The starting design is a 126-residue nanobody, numbered sequentially along its chain, directed at an FxLYD domain-containing protein from Streptomyces (possibly a single domain of it).

Target: MPWKIARTPFTSISTPANTAEAGRRFDDVKSGVDARDDVRLGTPATASDGRTTVEVTATNSADSAKSFTVEVDFTDRDGKLLDAVVLTVSDVPAGGTGKGTARSTHDLSGDVRAKVPRAVRH

Starting design: QVQLVESGGGLVQAGDSLRLSCAASGRPFSKFAMGWFRQALGKEREFVAVINGIDGSTYYTDSVKGRFTISRDNAKNTVYLQMNSLKPEDTAVYYCARPVNIIEQPVPLPGDFDYWGQGTQVTVSS

In silico complex, binder last:
Amino acid sequence: MPWKIARTPFTSISTPANTAEAGRRFDDVKSGVDARDDVRLGTPATASDGRTTVEVTATNSADSAKSFTVEVDFTDRDGKLLDAVVLTVSDVPAGGTGKGTARSTHDLSGDVRAKVPRAVRH
Amino acid sequence: QVQLVESGGGLVQAGDSLRLSCAASGRPFSKFAMGWFRQALGKEREFVAVINGIDGSTYYTDSVKGRFTISRDNAKNTVYLQMNSLKPEDTAVYYCARPVNIIEQPVPLPGDFDYWGQGTQVTVSS
């Protein structure tokens, strides 16, 4: 287990993404609903191992439990892509919220920002 | 799809006031941060003001503090920039902008914003 697991309805493990891998992850959930408006980002922080993390909060407005597949892009202050990862926030209760942590695949430096260009509720 | 349309620009004299409006279409944006940026001829686009969608807090660049006020009307999906005591240095194209995501702690950097309007010209003559 690469991380200590919090008591949450979802996995916090980030998977490295490139265009092809991110495309495959999202192809698996292509019948889902665009969820970018239902995802909130915290402030990126540097973890003790030098990686950048950001908290991802998903809000489930559906009337049944849903999972969220989320791409997180880490960028510099001008919006240039530095890294990208995909995570799944699983089994978010109806009307509730779920959290996950996106973690960069390598050390990033400078003022690191984050955005979610793709998110799907399924 | 998000579309942002600015209006309210024009030619005014120093000391005048203008109110800019930015109407959003497509989705409610009550939770999203909204920002105003400006670009003077030959210069880079610079931050003017931002309003946080979560708590309504506002931030301004130093040169406009006390003169400009950002506000929003969520029922109309519209954000405003009230510009008082205009100076020739305020001459620019003004853009409204929105991030792709809800951001808990907005930082007034151009890279934090993804959707941009076409801009509205403000010209302040001396």
């Amino acid at each position: 287990m690469p991380w200590k697991i919090a008591r949450t309805p979802f996995t916090s493990i980030s998977t490295p993404a490139n265009t092809a891998e991110a495309g495959r992850r999202f192809d698996d959930v292509k019948s889902g609903v665009d969820a970018r408006d239902d995802v909130r980002l915290g402030t990126p922080a540097t973890a003790s191992d030098g990686r950048t993390t950001v908290e991802v909060t998903a809000t489930n407005s559906a009337d049944s439990a849903k999972s969220f597949t989320v791409e997180v892009d880490f960028t510099d202050r001008d919006g240039k892509l530095l890294d990208a990862v995909v995570l799944t926030v699983s089994d978010v209760p109806a009307g509730g919220t779920g959290k996950g942590t996106a973690r960069s695949t390598h050390d990033l430096s400078g003022d690191v920002r984050a955005k979610v260009p793709r998110a799907v509720r399924h | 799809q998000v579309q942002l349309v600015e209006s309210g620009g024009g030619l005014v004299q120093a000391g005048d006031s203008l109110r800019l409006s930015c109407a959003a279409s497509g989705r409610p944006f009550s939770k999203f941060a909204m920002g105003w940026f400006r670009q003077a001829l030959g210069k880079e686009r610079e931050f003017v003001a931002v309003i946080n969608g979560i708590d309504g807090s506002t931030y301004y660049t130093d040169s406009v503090k006390g003169r400009f006020t950002i506000s929003r009307d969520n029922a109309k999906n519209t954000v405003y920039l009230q510009m008082n005591s205009l100076k020739p240095e305020d001459t620019a194209v003004y853009y409204c902008a929105r991030p792709v995501n809800i951001i808990e702690q907005p930082v007034p950097l151009p890279g934090d914003f993804d959707y941009w309007g076409q801009g509205t010209q403000v010209t302040v003559s001396s």

All structures and binding outcomes here come from computation, not from measurement.

The binder engages mainly through CDR3. Its I102 and E104 form backbone hydrogen bonds with L41 in a target strand, and N101 lies alongside. Binder D112 and D114 form salt bridges with target R113 and K115, while binder R27, F32 and R98 gather around target D37. This design is the initial reference, the best so far against which each candidate is compared.

## Candidate 1: G111M

Should G111M be made, recognition of the target is predicted to continue essentially unaltered. In CDR3, the glycine backbone hydrogen-bonds to target K115. Methionine keeps that bond and adds contact with target R77 and R113. There is evidently room for a side chain, but filling it brings no clear benefit, and glycine stays.

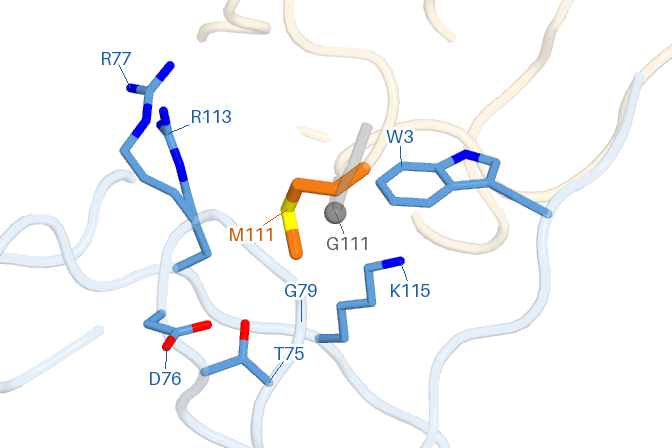
G111M near target R77, R113 and K115, with the old side chain in gray, the new one in orange and target residues in blue. Dashes in these pictures mark polar contacts in a single prediction; a bond that most other predictions lack is treated as absent in the text.

## Candidate 2: I102Y

With I102Y in place, predicted binding is weaker than for the reference. Isoleucine rests against target R40 while its backbone pairs with L41. The tyrosine variant cannot be placed reliably on the target. A compact, β-branched side chain favors extended backbones and may suit this pairing better than a bulky ring.

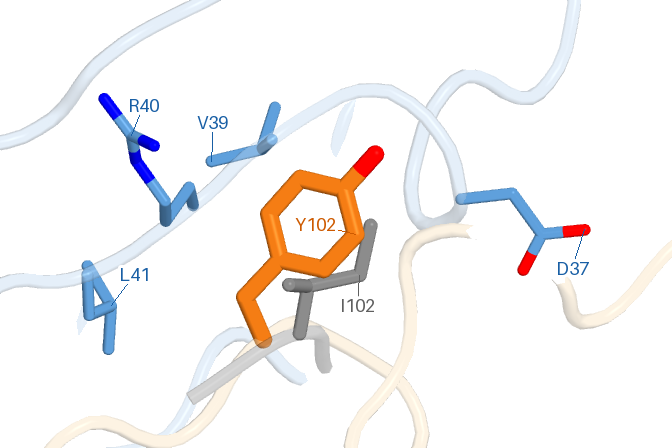
I102Y beside target V39, R40 and L41.

## Candidate 3: E104S

Think of E104S as a predicted downgrade to binding. Besides its backbone bond, glutamate lies against target R40 and L41 and forms a salt bridge with R40. Serine is short and neutral, so it cannot supply that bridge, a plausible cause of the decline. The variant's binding mode is uncertain.

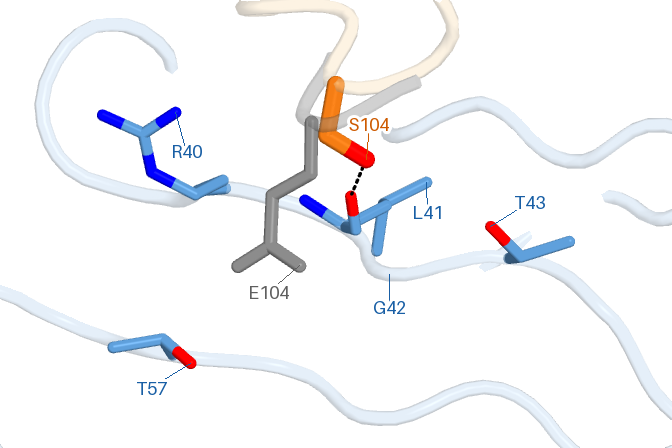
E104S with target R40, L41 and T43.

## Candidate 4: E104Y

For E104Y, computed binding deteriorates relative to the reference. Tyrosine offers ample surface and could in principle stack against the arginine, yet no dependable complex emerges. Bulk apparently does not replace the charge pairing with target R40.

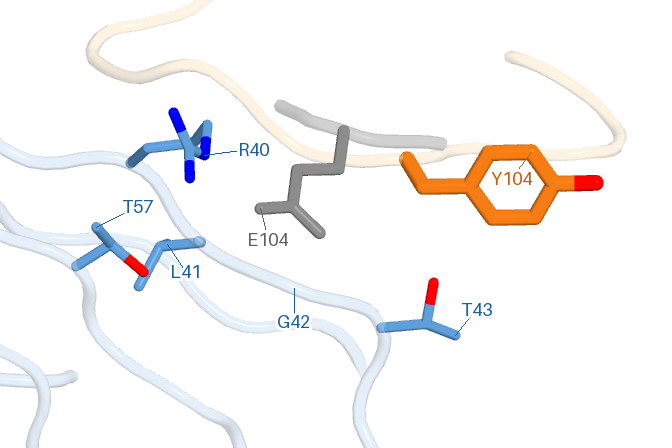
E104Y laid onto the earlier design's pose, near target R40, L41 and T43.

## Candidate 5: R98K

R98K, applied to this binder, is expected to yield looser binding. R98, at the base of CDR3, forms a salt bridge with target D37. Lysine keeps the charge but leaves the docking unresolved. Arginine's longer reach and broad guanidinium group may matter, either for meeting D37 or for supporting the loop.

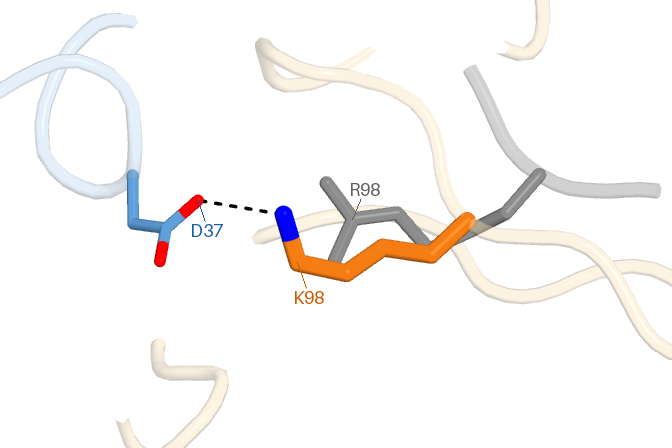
R98K and target D37.

## Candidate 6: N101D

Should N101D be made, modelled recognition deteriorates. Asparagine sits against target L41 and V116 and hydrogen-bonds to the V116 backbone. Aspartate has nearly the same shape, but its side chain cannot donate a hydrogen bond and would bring a charge next to hydrophobic residues. Either could explain the result, though the variant has no trustworthy placement to inspect.

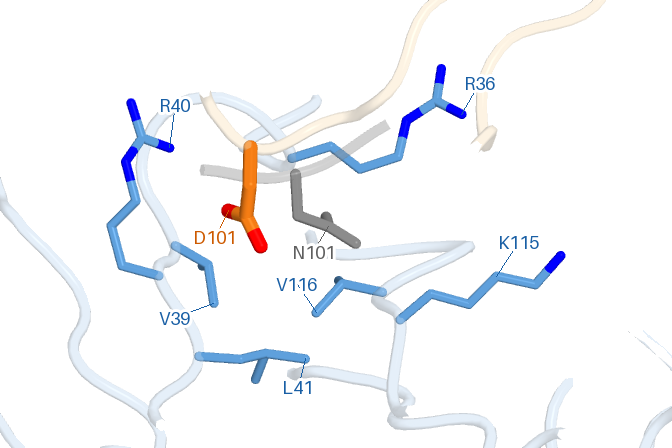
N101D among target L41, K115 and V116.

## Candidate 7: E104V

With E104V in place, binding is predicted to be weaker than for the reference. Valine favors strands and might complement target L41, but its complex is also poorly defined. Small polar, aromatic and aliphatic replacements all fall short, which points to their shared loss of the salt bridge with target R40. The starting design remains the reference.

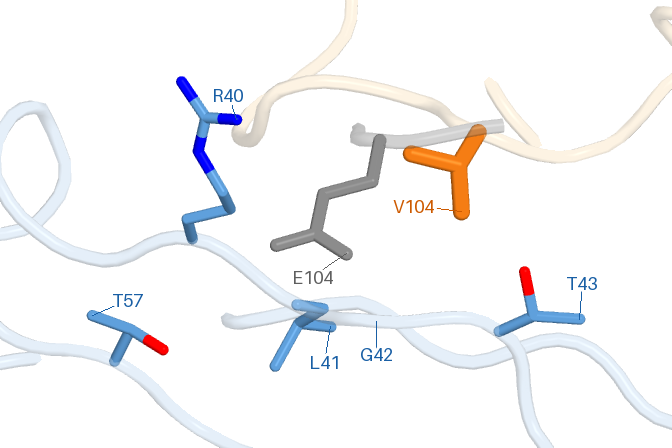
E104V next to target R40, L41 and T43.

## Candidate 8: I103Y

Think of I103Y as a large upgrade to predicted binding. Isoleucine only grazes target L41. Tyrosine settles against L41 and hydrogen-bonds to the backbone of target A114, linking two strands of the site. The gain probably comes from combining a ring that covers the leucine with a hydroxyl that reaches a polar backbone group. This candidate becomes the reference.

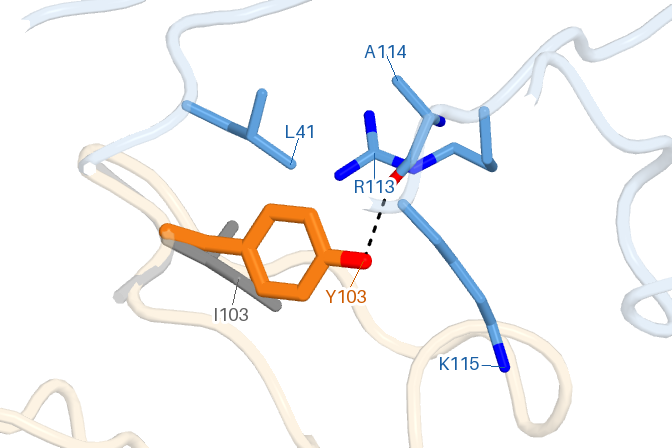
I103Y with target L41, R113, A114 and K115.

## Candidate 9: F32L

For F32L, computed binding falls far below that of the new reference. The CDR1 phenylalanine lies against D37 in a target helix. Leucine remains hydrophobic but lacks the flat ring, and the variant finds no reliable orientation. That contact alone hardly explains so large a loss; the ring may also brace the binder's loops.

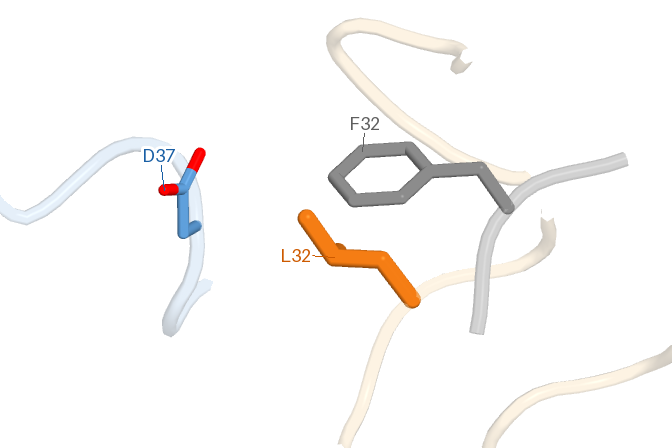
F32L and target D37.

## Candidate 10: D112F

D112F, applied to the reference, yields a much looser binder in the prediction. The CDR3 aspartate forms a salt bridge with target R113. Phenylalanine removes the charge and puts a large nonpolar group beside a basic patch, both likely liabilities. How the variant would sit is unclear.

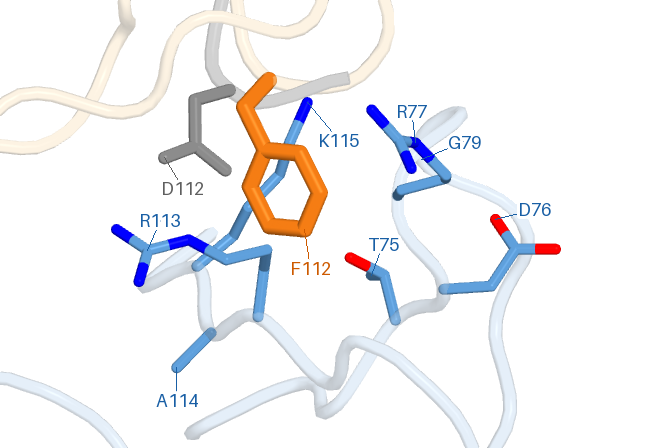
D112F laid onto the earlier design's pose, near target R77, R113 and K115.

## Candidate 11: D114N

Should D114N be made, recognition is expected to deteriorate sharply. Aspartate, near the end of CDR3, forms a salt bridge with target K115, whereas asparagine makes only glancing contact with that lysine. Because the two side chains are almost the same size, the comparison suggests that the charge is what matters.

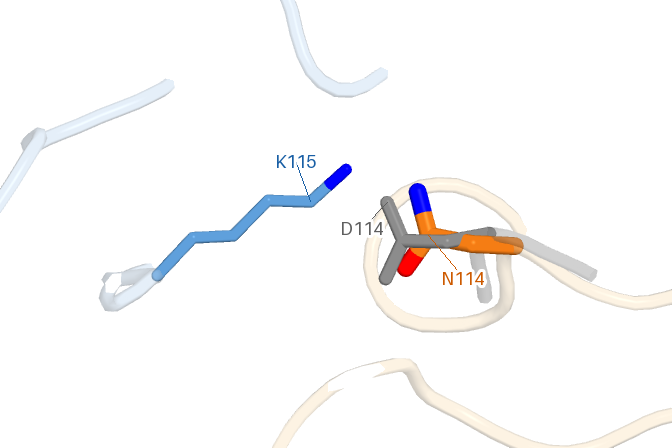
D114N and target K115.

## Candidate 12: F32N

With F32N in place, modelled binding is far weaker than for the reference. Asparagine could in principle hydrogen-bond to target D37, where the ring rested, but no credible arrangement results. Since leucine also fares badly, the position seems to need the size or shape of the ring. F32 is retained.

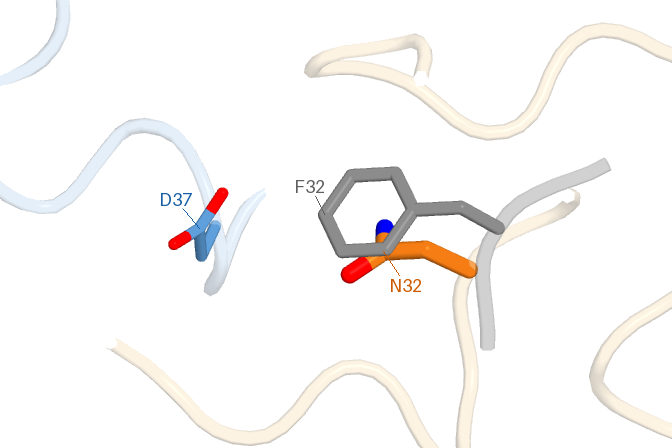
F32N beside target D37.

## Candidate 13: V107F

Think of V107F as a neutral mutation for predicted binding. In the reference, this CDR3 valine touches target R113, and phenylalanine does the same. Elsewhere, binder R27 gains close contact with target D37, without a net benefit. The larger ring finds no new partner, and the mutation is not carried forward.

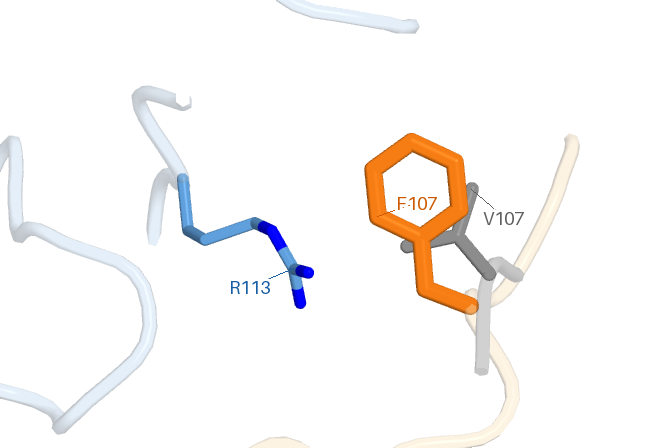
V107F and target R113.

## Candidate 14: L109Y

For L109Y, computed binding improves over the reference. Leucine, in CDR3, lies against target R77 and R113. Tyrosine keeps both contacts and extends to target D111. An aromatic ring with a polar tip plausibly suits this charged surface, since rings stack well against arginine. The candidate, now carrying I103Y+L109Y, becomes the reference.

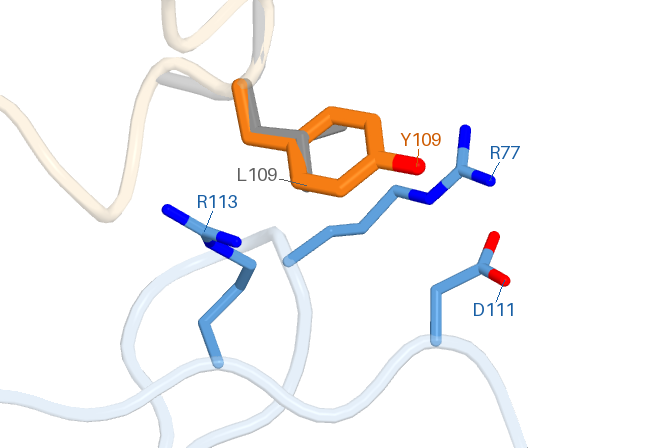
L109Y with target R77, D111 and R113.

## Candidate 15: Y103H

Y103H, applied to the reference, is predicted to loosen binding. Histidine still meets target L41 but loses the hydrogen bond to the A114 backbone. Binder N101 also loses its packing against target K115, as does binder D112 against target R113. Neither histidine nor isoleucine makes the A114 bond, suggesting that tyrosine's reach is important. Y103 stays.

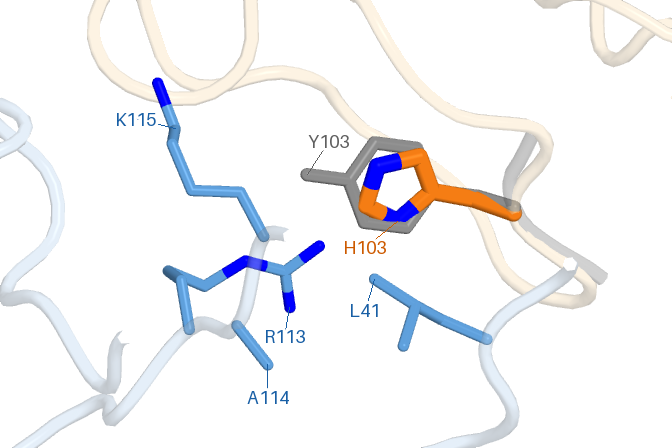
Y103H near target L41, R113, A114 and K115.

## Final design

The best design is I103Y+L109Y, with far stronger predicted binding than the start and a confidently modelled interface.

Final sequence: QVQLVESGGGLVQAGDSLRLSCAASGRPFSKFAMGWFRQALGKEREFVAVINGIDGSTYYTDSVKGRFTISRDNAKNTVYLQMNSLKPEDTAVYYCARPVNIYEQPVPYPGDFDYWGQGTQVTVSS

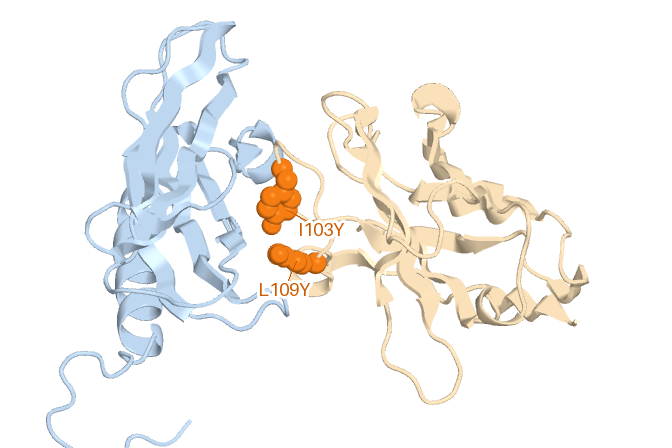
The whole final complex, with the target in pale blue, the binder in pale orange and the side chains of I103Y+L109Y as orange spheres.

## What the target wants

The predictions favor a CDR3 that pairs its backbone with target L41. Along that stretch of the binder, they favor a neutral amide at 101, compact isoleucine at 102, tyrosine at 103 to span target L41 and A114, and glutamate at 104 for target R40, despite the like charge of target E55 nearby.

Facing the target's basic patch, they favor tyrosine at binder position 109 and aspartates at 112 and 114, paired with target R113 and K115. Near target D37, phenylalanine is preferred at binder position 32. Arginine is preferred to lysine at 98, although its salt bridge is not seen in the final model.

The changes to avoid are removing the charge at 104, 112 or 114, introducing one at 101, placing a bulky ring at 102, and shrinking the rings at 32 or 103. Extra bulk at 107 or 111 is tolerated but brings no predicted gain.